The target is ribosome-binding factor A.

Target sequence: MPKKSGSASGRNLRIADQIQRDLAELIQREIKNPAMGLVTLQSVSLTPDYAHAKIYFTVLGAEPDAAAAILNEKAGYLHSLLFKRLHIHTVPTLHFHYDGSVERGIEMSRLIDQANASRAKDD

Starting minibinder: NPLTLEEKRRRLRAAVRLVMAWLRRLVGEARRRVRALGGRATPEIRRAARNRIEPLRRTAAKMINQHAFVLFSQ

Predicted starting complex, target first:
Amino acid sequence: MPKKSGSASGRNLRIADQIQRDLAELIQREIKNPAMGLVTLQSVSLTPDYAHAKIYFTVLGAEPDAAAAILNEKAGYLHSLLFKRLHIHTVPTLHFHYDGSVERGIEMSRLIDQANASRAKDD
Amino acid sequence: NPLTLEEKRRRLRAAVRLVMAWLRRLVGEARRRVRALGGRATPEIRRAARNRIEPLRRTAAKMINQHAFVLFSQ
């Protein structure tokens, strides 16, 4: 019987970390589209069955939607290269998502807007 | 042809320039907004600004480190 408590969870984290490292190198070496910009991988999230990987990225020097389109168009190619590097029977399909959370300052903006609205009322 | 050391350095400098411009813009915007509040910058707002700025610095370092690692490793 497979170990339930640490084996699957620990393997998931190790595989996700390895995918992130390998993909960062593969993307830089293999994609020669200048419209992609400077892509940085932020995190990888695997489904429990290892069927799918969500790859969260940021980009500088290009539009996020354009970078996502280029990366997802190449996902099958990158998957084939990743398969050659990993020693697992199932390599997840790759799905690239822009991580806009770093650039958003929603909480700070809300608090500042509240403070300014209170000032306008008092004046 | 593999990238020469000079080309790797040139590419890293270009990436650093983009990352630093990005960081300066976002940190500057955050600091300017808090400064404009003056005395109305409560401890909660000051904390929110730190929680905005500190992750930006960490992300900038991550961007630079990943690109340096990829350029200068096998």
């Amino acid at each position: 019987m497979p170990k339930k408590s640490g084996s699957a969870s620990g393997r998931n984290l190790r595989i996700a970390d390895q995918i992130q490292r390998d993909l960062a190198e593969l993307i830089q070496r293999e994609i020669k589209n200048p419209a992609m910009g400077l892509v940085t991988l932020q995190s990888v999230s695997l489904t429990p069955d290892y069927a799918h990987a969500k790859i969260y990225f940021t980009v500088l020097g290009a539009e996020p939607d354009a970078a996502a389109a280029i990366l997802n168009e190449k996902a099958g190619y990158l998957h084939s290269l990743l398969f050659k590097r990993l020693h697992i029977h199932t390599v997840p399909t790759l799905h690239f998502h822009y991580d806009g959370s770093v650039e958003r300052g929603i909480e700070m903006s809300r608090l500042i807007d509240q403070a300014n609205a209170s000032r306008a009322k008092d004046d | 042809n593999p990238l020469t050391l000079e080309e790797k350095r040139r590419r890293l400098r270009a990436a650093v320039r983009l990352v630093m411009a990005w960081l300066r813009r976002l940190v500057g915007e955050a600091r300017r907004r808090v400064r404009a509040l003056g005395g109305r910058a409560t401890p909660e707002i000051r904390r929110a600004a730190r929680n905005r700025i500190e992750p930006l610095r960490r992300t900038a370092a991550k961007m630079i480190n990943q690109h340096a690692f990829v350029l200068f490793s096998q």

All structures and binding outcomes described here are computational predictions, and none has been measured.

The first trial puts glutamine in place of Arg40, a binder loop residue that hydrogen-bonds to the target's Asn116 and lies against its Arg119 despite their like charges. Predicted affinity is much lower, so the starting sequence remains the working design. Gln40 only grazes those two residues, suggesting that the arginine's reach is worth more than any relief from charge repulsion.

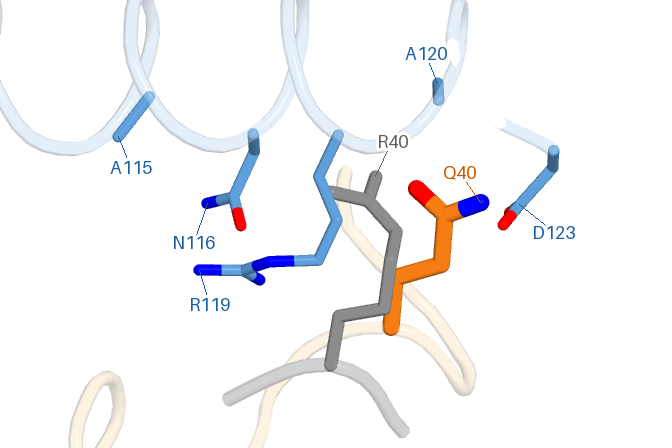
Glutamine in place of Arg40 near target Asn116 and Arg119, with the old side chain gray, the new one orange and target residues blue. In every panel, a dashed line is a polar contact in that particular model; the text goes by what most predictions agree on, which may be fewer bonds.

The second trial combines isoleucine in place of Val19, which touches target Leu60 from the binder's first helix, with serine in place of Phe69, a second-helix residue with no steady target contact. The pair comes out ahead in the prediction and enters the working design. Ile19 reaches both Leu38 and Leu60 of the target, although binder residues 56, 59 and 62 lose contacts. Fuller hydrophobic packing may explain the gain, but neither substitution is tested alone.

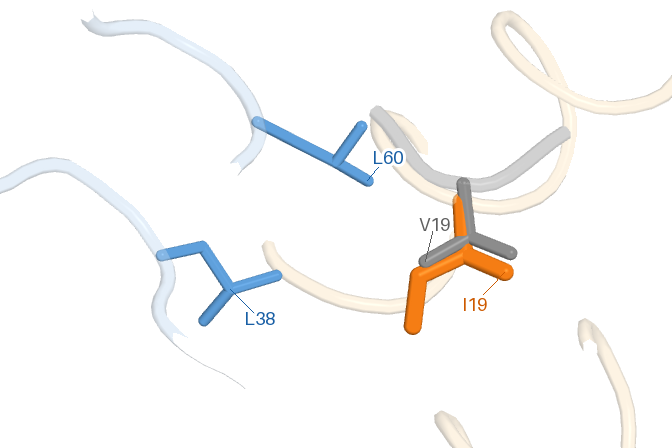
Isoleucine in place of Val19, with target Leu38 and Leu60.

Next come histidine in place of Gln66 and leucine in place of Val70, both on the second helix. Gln66 touches target Ala24 and Thr40 and hydrogen-bonds to the backbone of target Leu41, while Val70 rests on target Ala24, Glu25 and Gln28. The modelled interface deteriorates sharply, and both substitutions are dropped. His66 lacks the backbone bond, Leu70 misses Gln28, and the binder's His67 loses its bond to the backbone of target Val39. The bulkier pair probably fits poorly against this target strand.

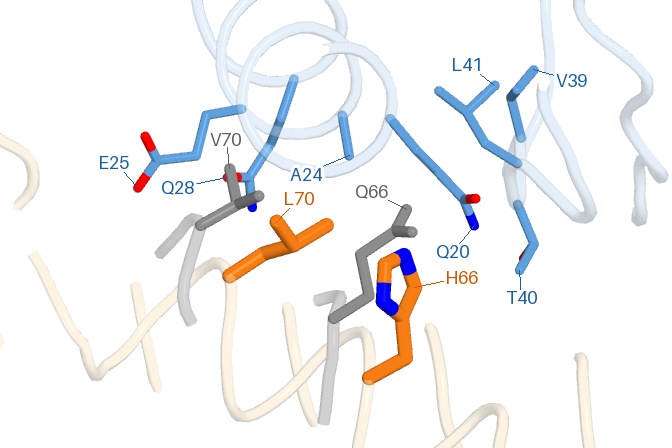
Histidine in place of Gln66 and leucine in place of Val70, with target Ala24, Glu25, Gln28, Thr40 and Leu41.

The fourth trial has threonine in place of Arg11, which brushes target Gln28 from the first helix, and tyrosine in place of Arg52 on the second. Arg52 hydrogen-bonds to the target backbone at Val102 and Glu103 and touches its Gly105 and Met108. Predicted binding is improved, and both are carried forward. Thr11 makes no lasting contact, while Tyr52 keeps the Glu103 backbone bond and lies across Glu103, Gly105 and Met108. A flat ring plausibly suits the surface left open by a glycine, though Thr11 may also contribute.

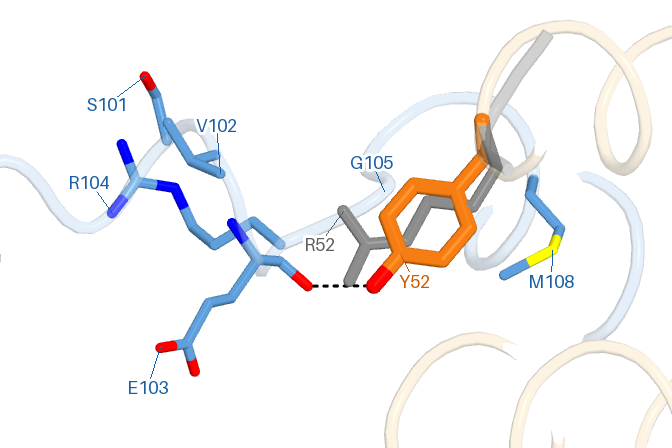
Tyrosine in place of Arg52, with target Val102, Glu103, Gly105 and Met108.

Near the end of the second helix, the fifth trial places tyrosine in place of Leu71, which leans on target Gln28. This variant scores below the working design and is set aside. Tyr71 keeps that contact and adds a hydrogen bond to Gln28, while a distant salt bridge between binder Arg33 and target Asp113 disappears. The local contacts do not explain the decline: an extra hydrogen bond is no guarantee of a gain.

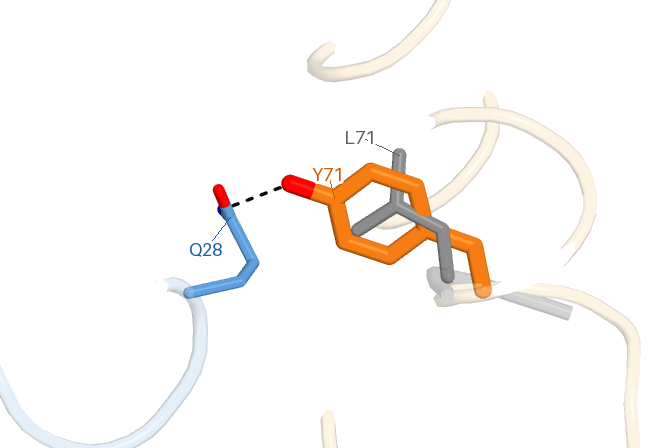
Tyrosine in place of Leu71, with target Gln28.

The sixth trial pairs tyrosine in place of Met63, which meets target Thr40 from the second helix, with valine in place of Leu71, the neighbour of target Gln28. The pair falls far behind in the prediction and is discarded. Tyr63 still meets Thr40, but Val71 has no steady partner, the binder shifts, and its Gln66 and His67 lose contacts. Crowding by the ring, the shorter reach of valine, or both could be responsible.

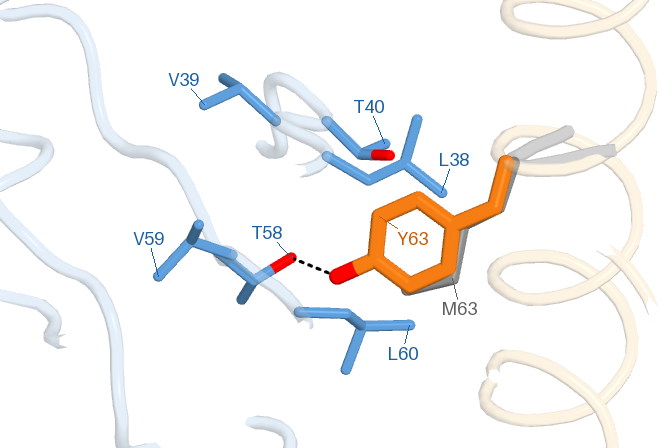
Tyrosine in place of Met63 near target Leu38, Thr40 and Leu60, with the old binder laid onto the new pose.

With aspartate in place of Leu71, the seventh trial alters only the side chain resting on target Gln28. Predicted binding is greatly reduced, so leucine stays. The binder can no longer be placed reliably on the target, leaving no new contacts to interpret. A short, charged group is presumably a poor substitute for leucine's nonpolar surface.

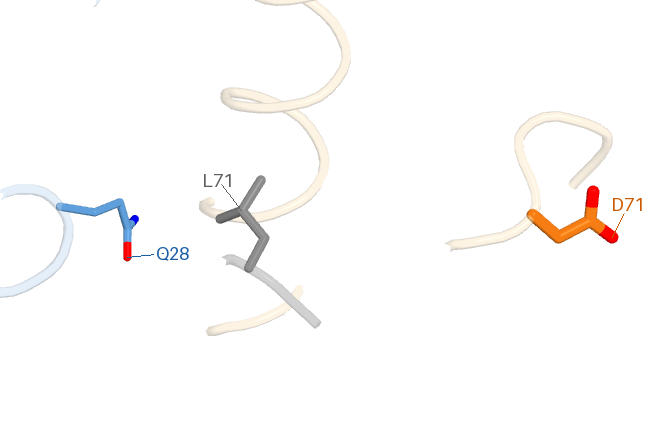
Aspartate in place of Leu71 near target Gln28, with the variant laid onto the earlier design's pose.

The eighth trial introduces phenylalanine in place of Lys62, a second-helix residue that has no steady target contact in the working design. Predicted affinity is higher, and the substitution is kept. Phe62 settles against Thr40 and Gln42 on a target strand. This new packing appears to outweigh the loss of two contacts, binder Trp22 with target Val102 and binder Arg33 with target Asp113. Even polar side chains can offer a ring a useful surface.

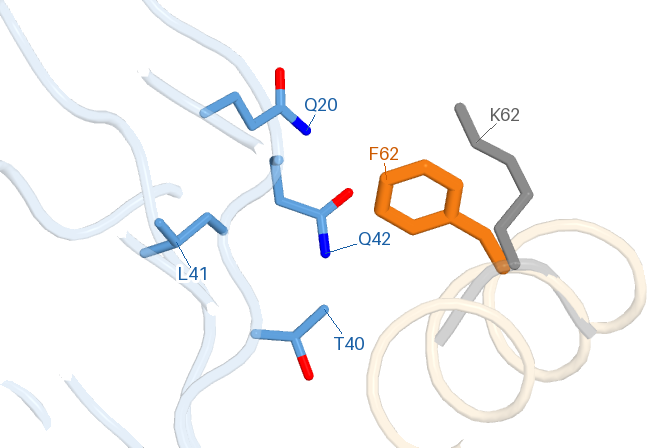
Phenylalanine in place of Lys62, with target Thr40 and Gln42.

In the ninth trial, valine in place of Ile19 accompanies arginine in place of Phe62. The isoleucine touches target Leu38 and Leu60, and the phenylalanine covers target Thr40 and Gln42. The modelled interface deteriorates, and neither is adopted. Val19 reaches only Leu60, while Arg62 trades the ring's packing for a hydrogen bond to Gln42. Lost packing is the likely cause, though the share of each site is unknown.

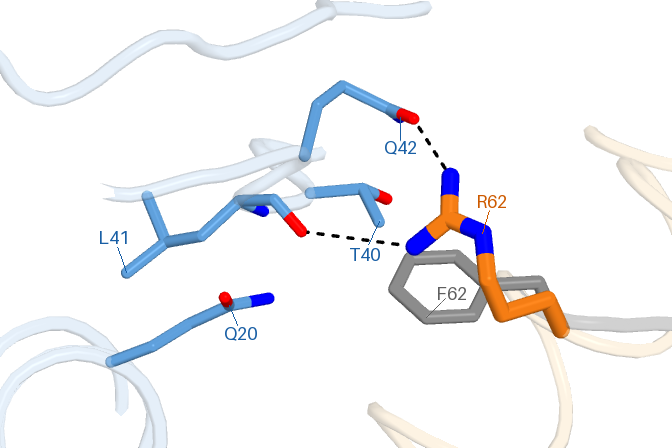
Arginine in place of Phe62, with target Thr40 and Gln42.

The tenth trial makes two second-helix substitutions: arginine in place of Ile45, which contacts target Leu111, and phenylalanine in place of Met63, which contacts target Thr40. The variant scores far below the working design and is dropped. No dependable binding arrangement emerges. A charge beside leucine could be costly, as could a rigid ring where flexible methionine sat, but the effects cannot be separated.

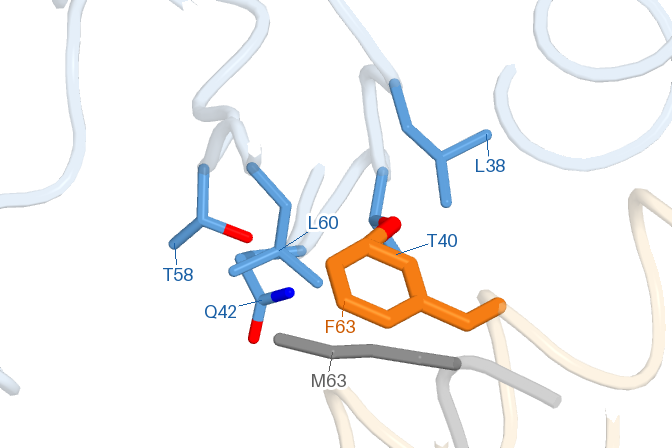
Phenylalanine in place of Met63, with target Leu38, Thr40, Thr58 and Leu60.

Tyrosine in place of Ile45 and tryptophan in place of Tyr52 make up the eleventh trial. Ile45 sits against target Leu111, and Tyr52 spans target Glu103, Gly105 and Met108. Predicted binding is reduced, and the working design stands. Tyr45 contacts target Ile112 instead, while Trp52 keeps Gly105 and Met108 but loses both packing and hydrogen bonding with Glu103. The binder's Ala30 and Arg33 also lose interactions, hinting that the larger rings disturb the fit along the target helix.

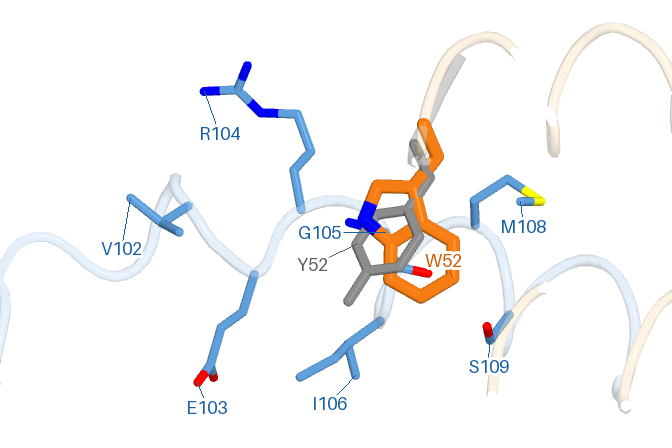
Tryptophan in place of Tyr52, with target Glu103, Gly105 and Met108.

The twelfth trial tests methionine in place of Trp22, a first-helix residue that lies against target Leu60 and Glu103 and hydrogen-bonds to the latter. Predicted affinity drops steeply, so tryptophan is retained. The prediction leaves the binder's position uncertain. Methionine has neither the broad ring nor the hydrogen-bond donor of tryptophan, and the site probably depends on one or both.

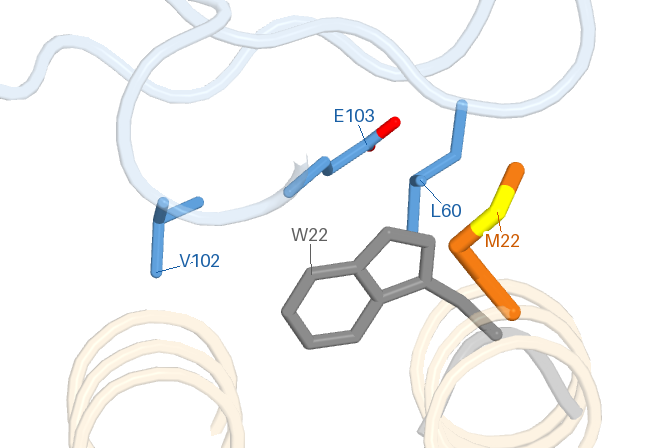
Methionine in place of Trp22 near target Leu60, Val102 and Glu103, with the variant laid onto the earlier design's pose.

The thirteenth trial uses phenylalanine in place of both Leu3, a loop residue that grazes target Gln28, and Ile45, the partner of target Leu111. It comes out far behind in the prediction and is not kept. Phe3 finds no steady contact, Phe45 moves to target Ile112, and the binder's Arg33, Leu37 and Ala48 lose packing. The resemblance to Tyr45 suggests that rings fit poorly here, although each came with a second substitution.

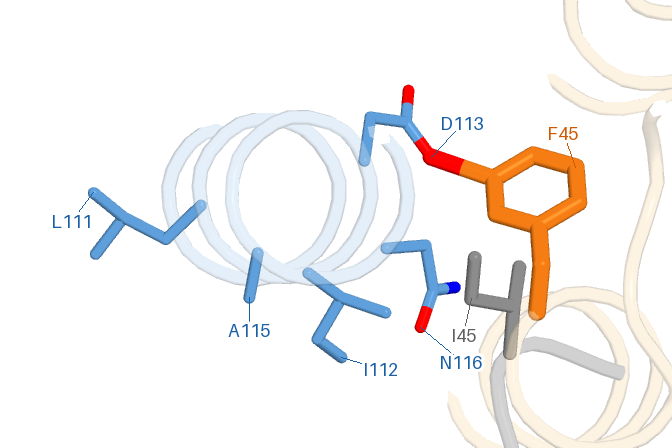
Phenylalanine in place of Ile45, with target Leu111 and Ile112.

The fourteenth trial sets proline in place of Phe62, whose ring covers target Thr40 and Gln42. The modelled interface deteriorates badly, and phenylalanine stays. Pro62 has no lasting contact with the target, and binder Thr59 and Gln74 lose packing, though Arg33 and Tyr52 of the binder gain contacts. Besides removing the ring, proline may distort the helix, since it cannot donate a backbone hydrogen bond.

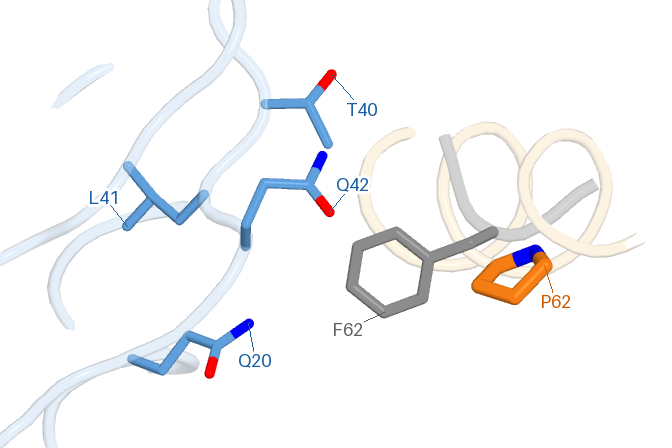
Proline in place of Phe62, with target Thr40 and Gln42.

The fifteenth trial brings tyrosine in place of Arg33 on the first helix and of Ala49 on the second. Arg33 hydrogen-bonds to target Ser109 and touches it and target Ile112, while Ala49 meets target Met108. Predicted binding is much reduced, and both are rejected. Tyr33 contacts Met108 and Ile112 but loses Ser109, Tyr49 has no steady partner, and binder Leu26 and Tyr52 lose packing against target Glu103. The missing hydrogen bond and the added bulk may both matter.

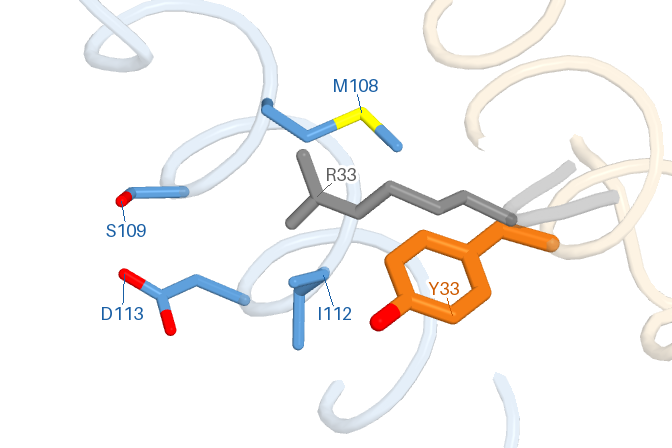
Tyrosine in place of Arg33, with target Met108, Ser109 and Ile112.

The sixteenth trial joins phenylalanine in place of Leu37, which touches target Ile112 from the first helix, with valine in place of Leu56, which again touches target Val102 from the second. The pair scores below the working design and is left out. Each new side chain only skims its partner. Contacts elsewhere rearrange, including a new salt bridge from binder Arg25 to target Glu103, apparently without making up for the looser packing.

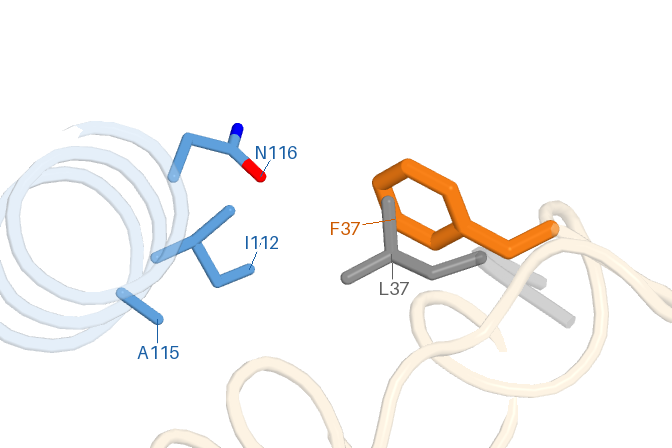
Phenylalanine in place of Leu37, with target Ile112, Ala115 and Asn116.

The best design overall is the working design from the eighth trial, carrying Thr11, Ile19, Tyr52, Phe62 and Ser69. It comes out far ahead of the start in the prediction, with a confidently modelled interface.

Final sequence: NPLTLEEKRRTLRAAVRLIMAWLRRLVGEARRRVRALGGRATPEIRRAARNYIEPLRRTAAFMINQHASVLFSQ

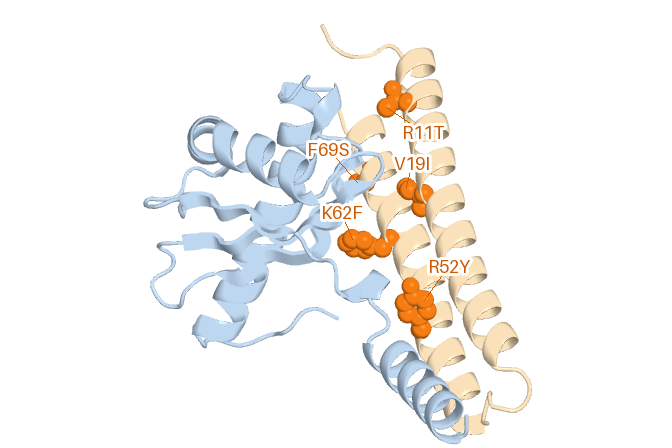
The final complex, with the target pale blue, the binder pale orange and side chains that differ from the start as orange spheres.

Against the target's strands, the predictions favor nonpolar packing: binder Ile19 on Leu38 and Leu60, Phe62 on Thr40 and Gln42, and Trp22 linking Leu60 to the helical Glu103. Beside these, they favor keeping the binder's flexible Met63, its Gln66 and His67 for hydrogen bonds to the target backbone, and its Leu71 against target Gln28. Along the target helix from Val102 to Arg119, the preferred binder has tyrosine at 52, long arginines at 33 and 40, aliphatic side chains at 37, 45 and 56, and a small residue at 49.

The evidence is most direct at binder positions 22, 40, 62 and 71, which were changed singly; the rest is inferred from paired substitutions and contacts. The predictions argue against proline at 62, aspartate or tyrosine at 71, and smaller residues like those tried at 22 and 40, and more tentatively against rings at 33, 37, 45, 49, 63 and 66.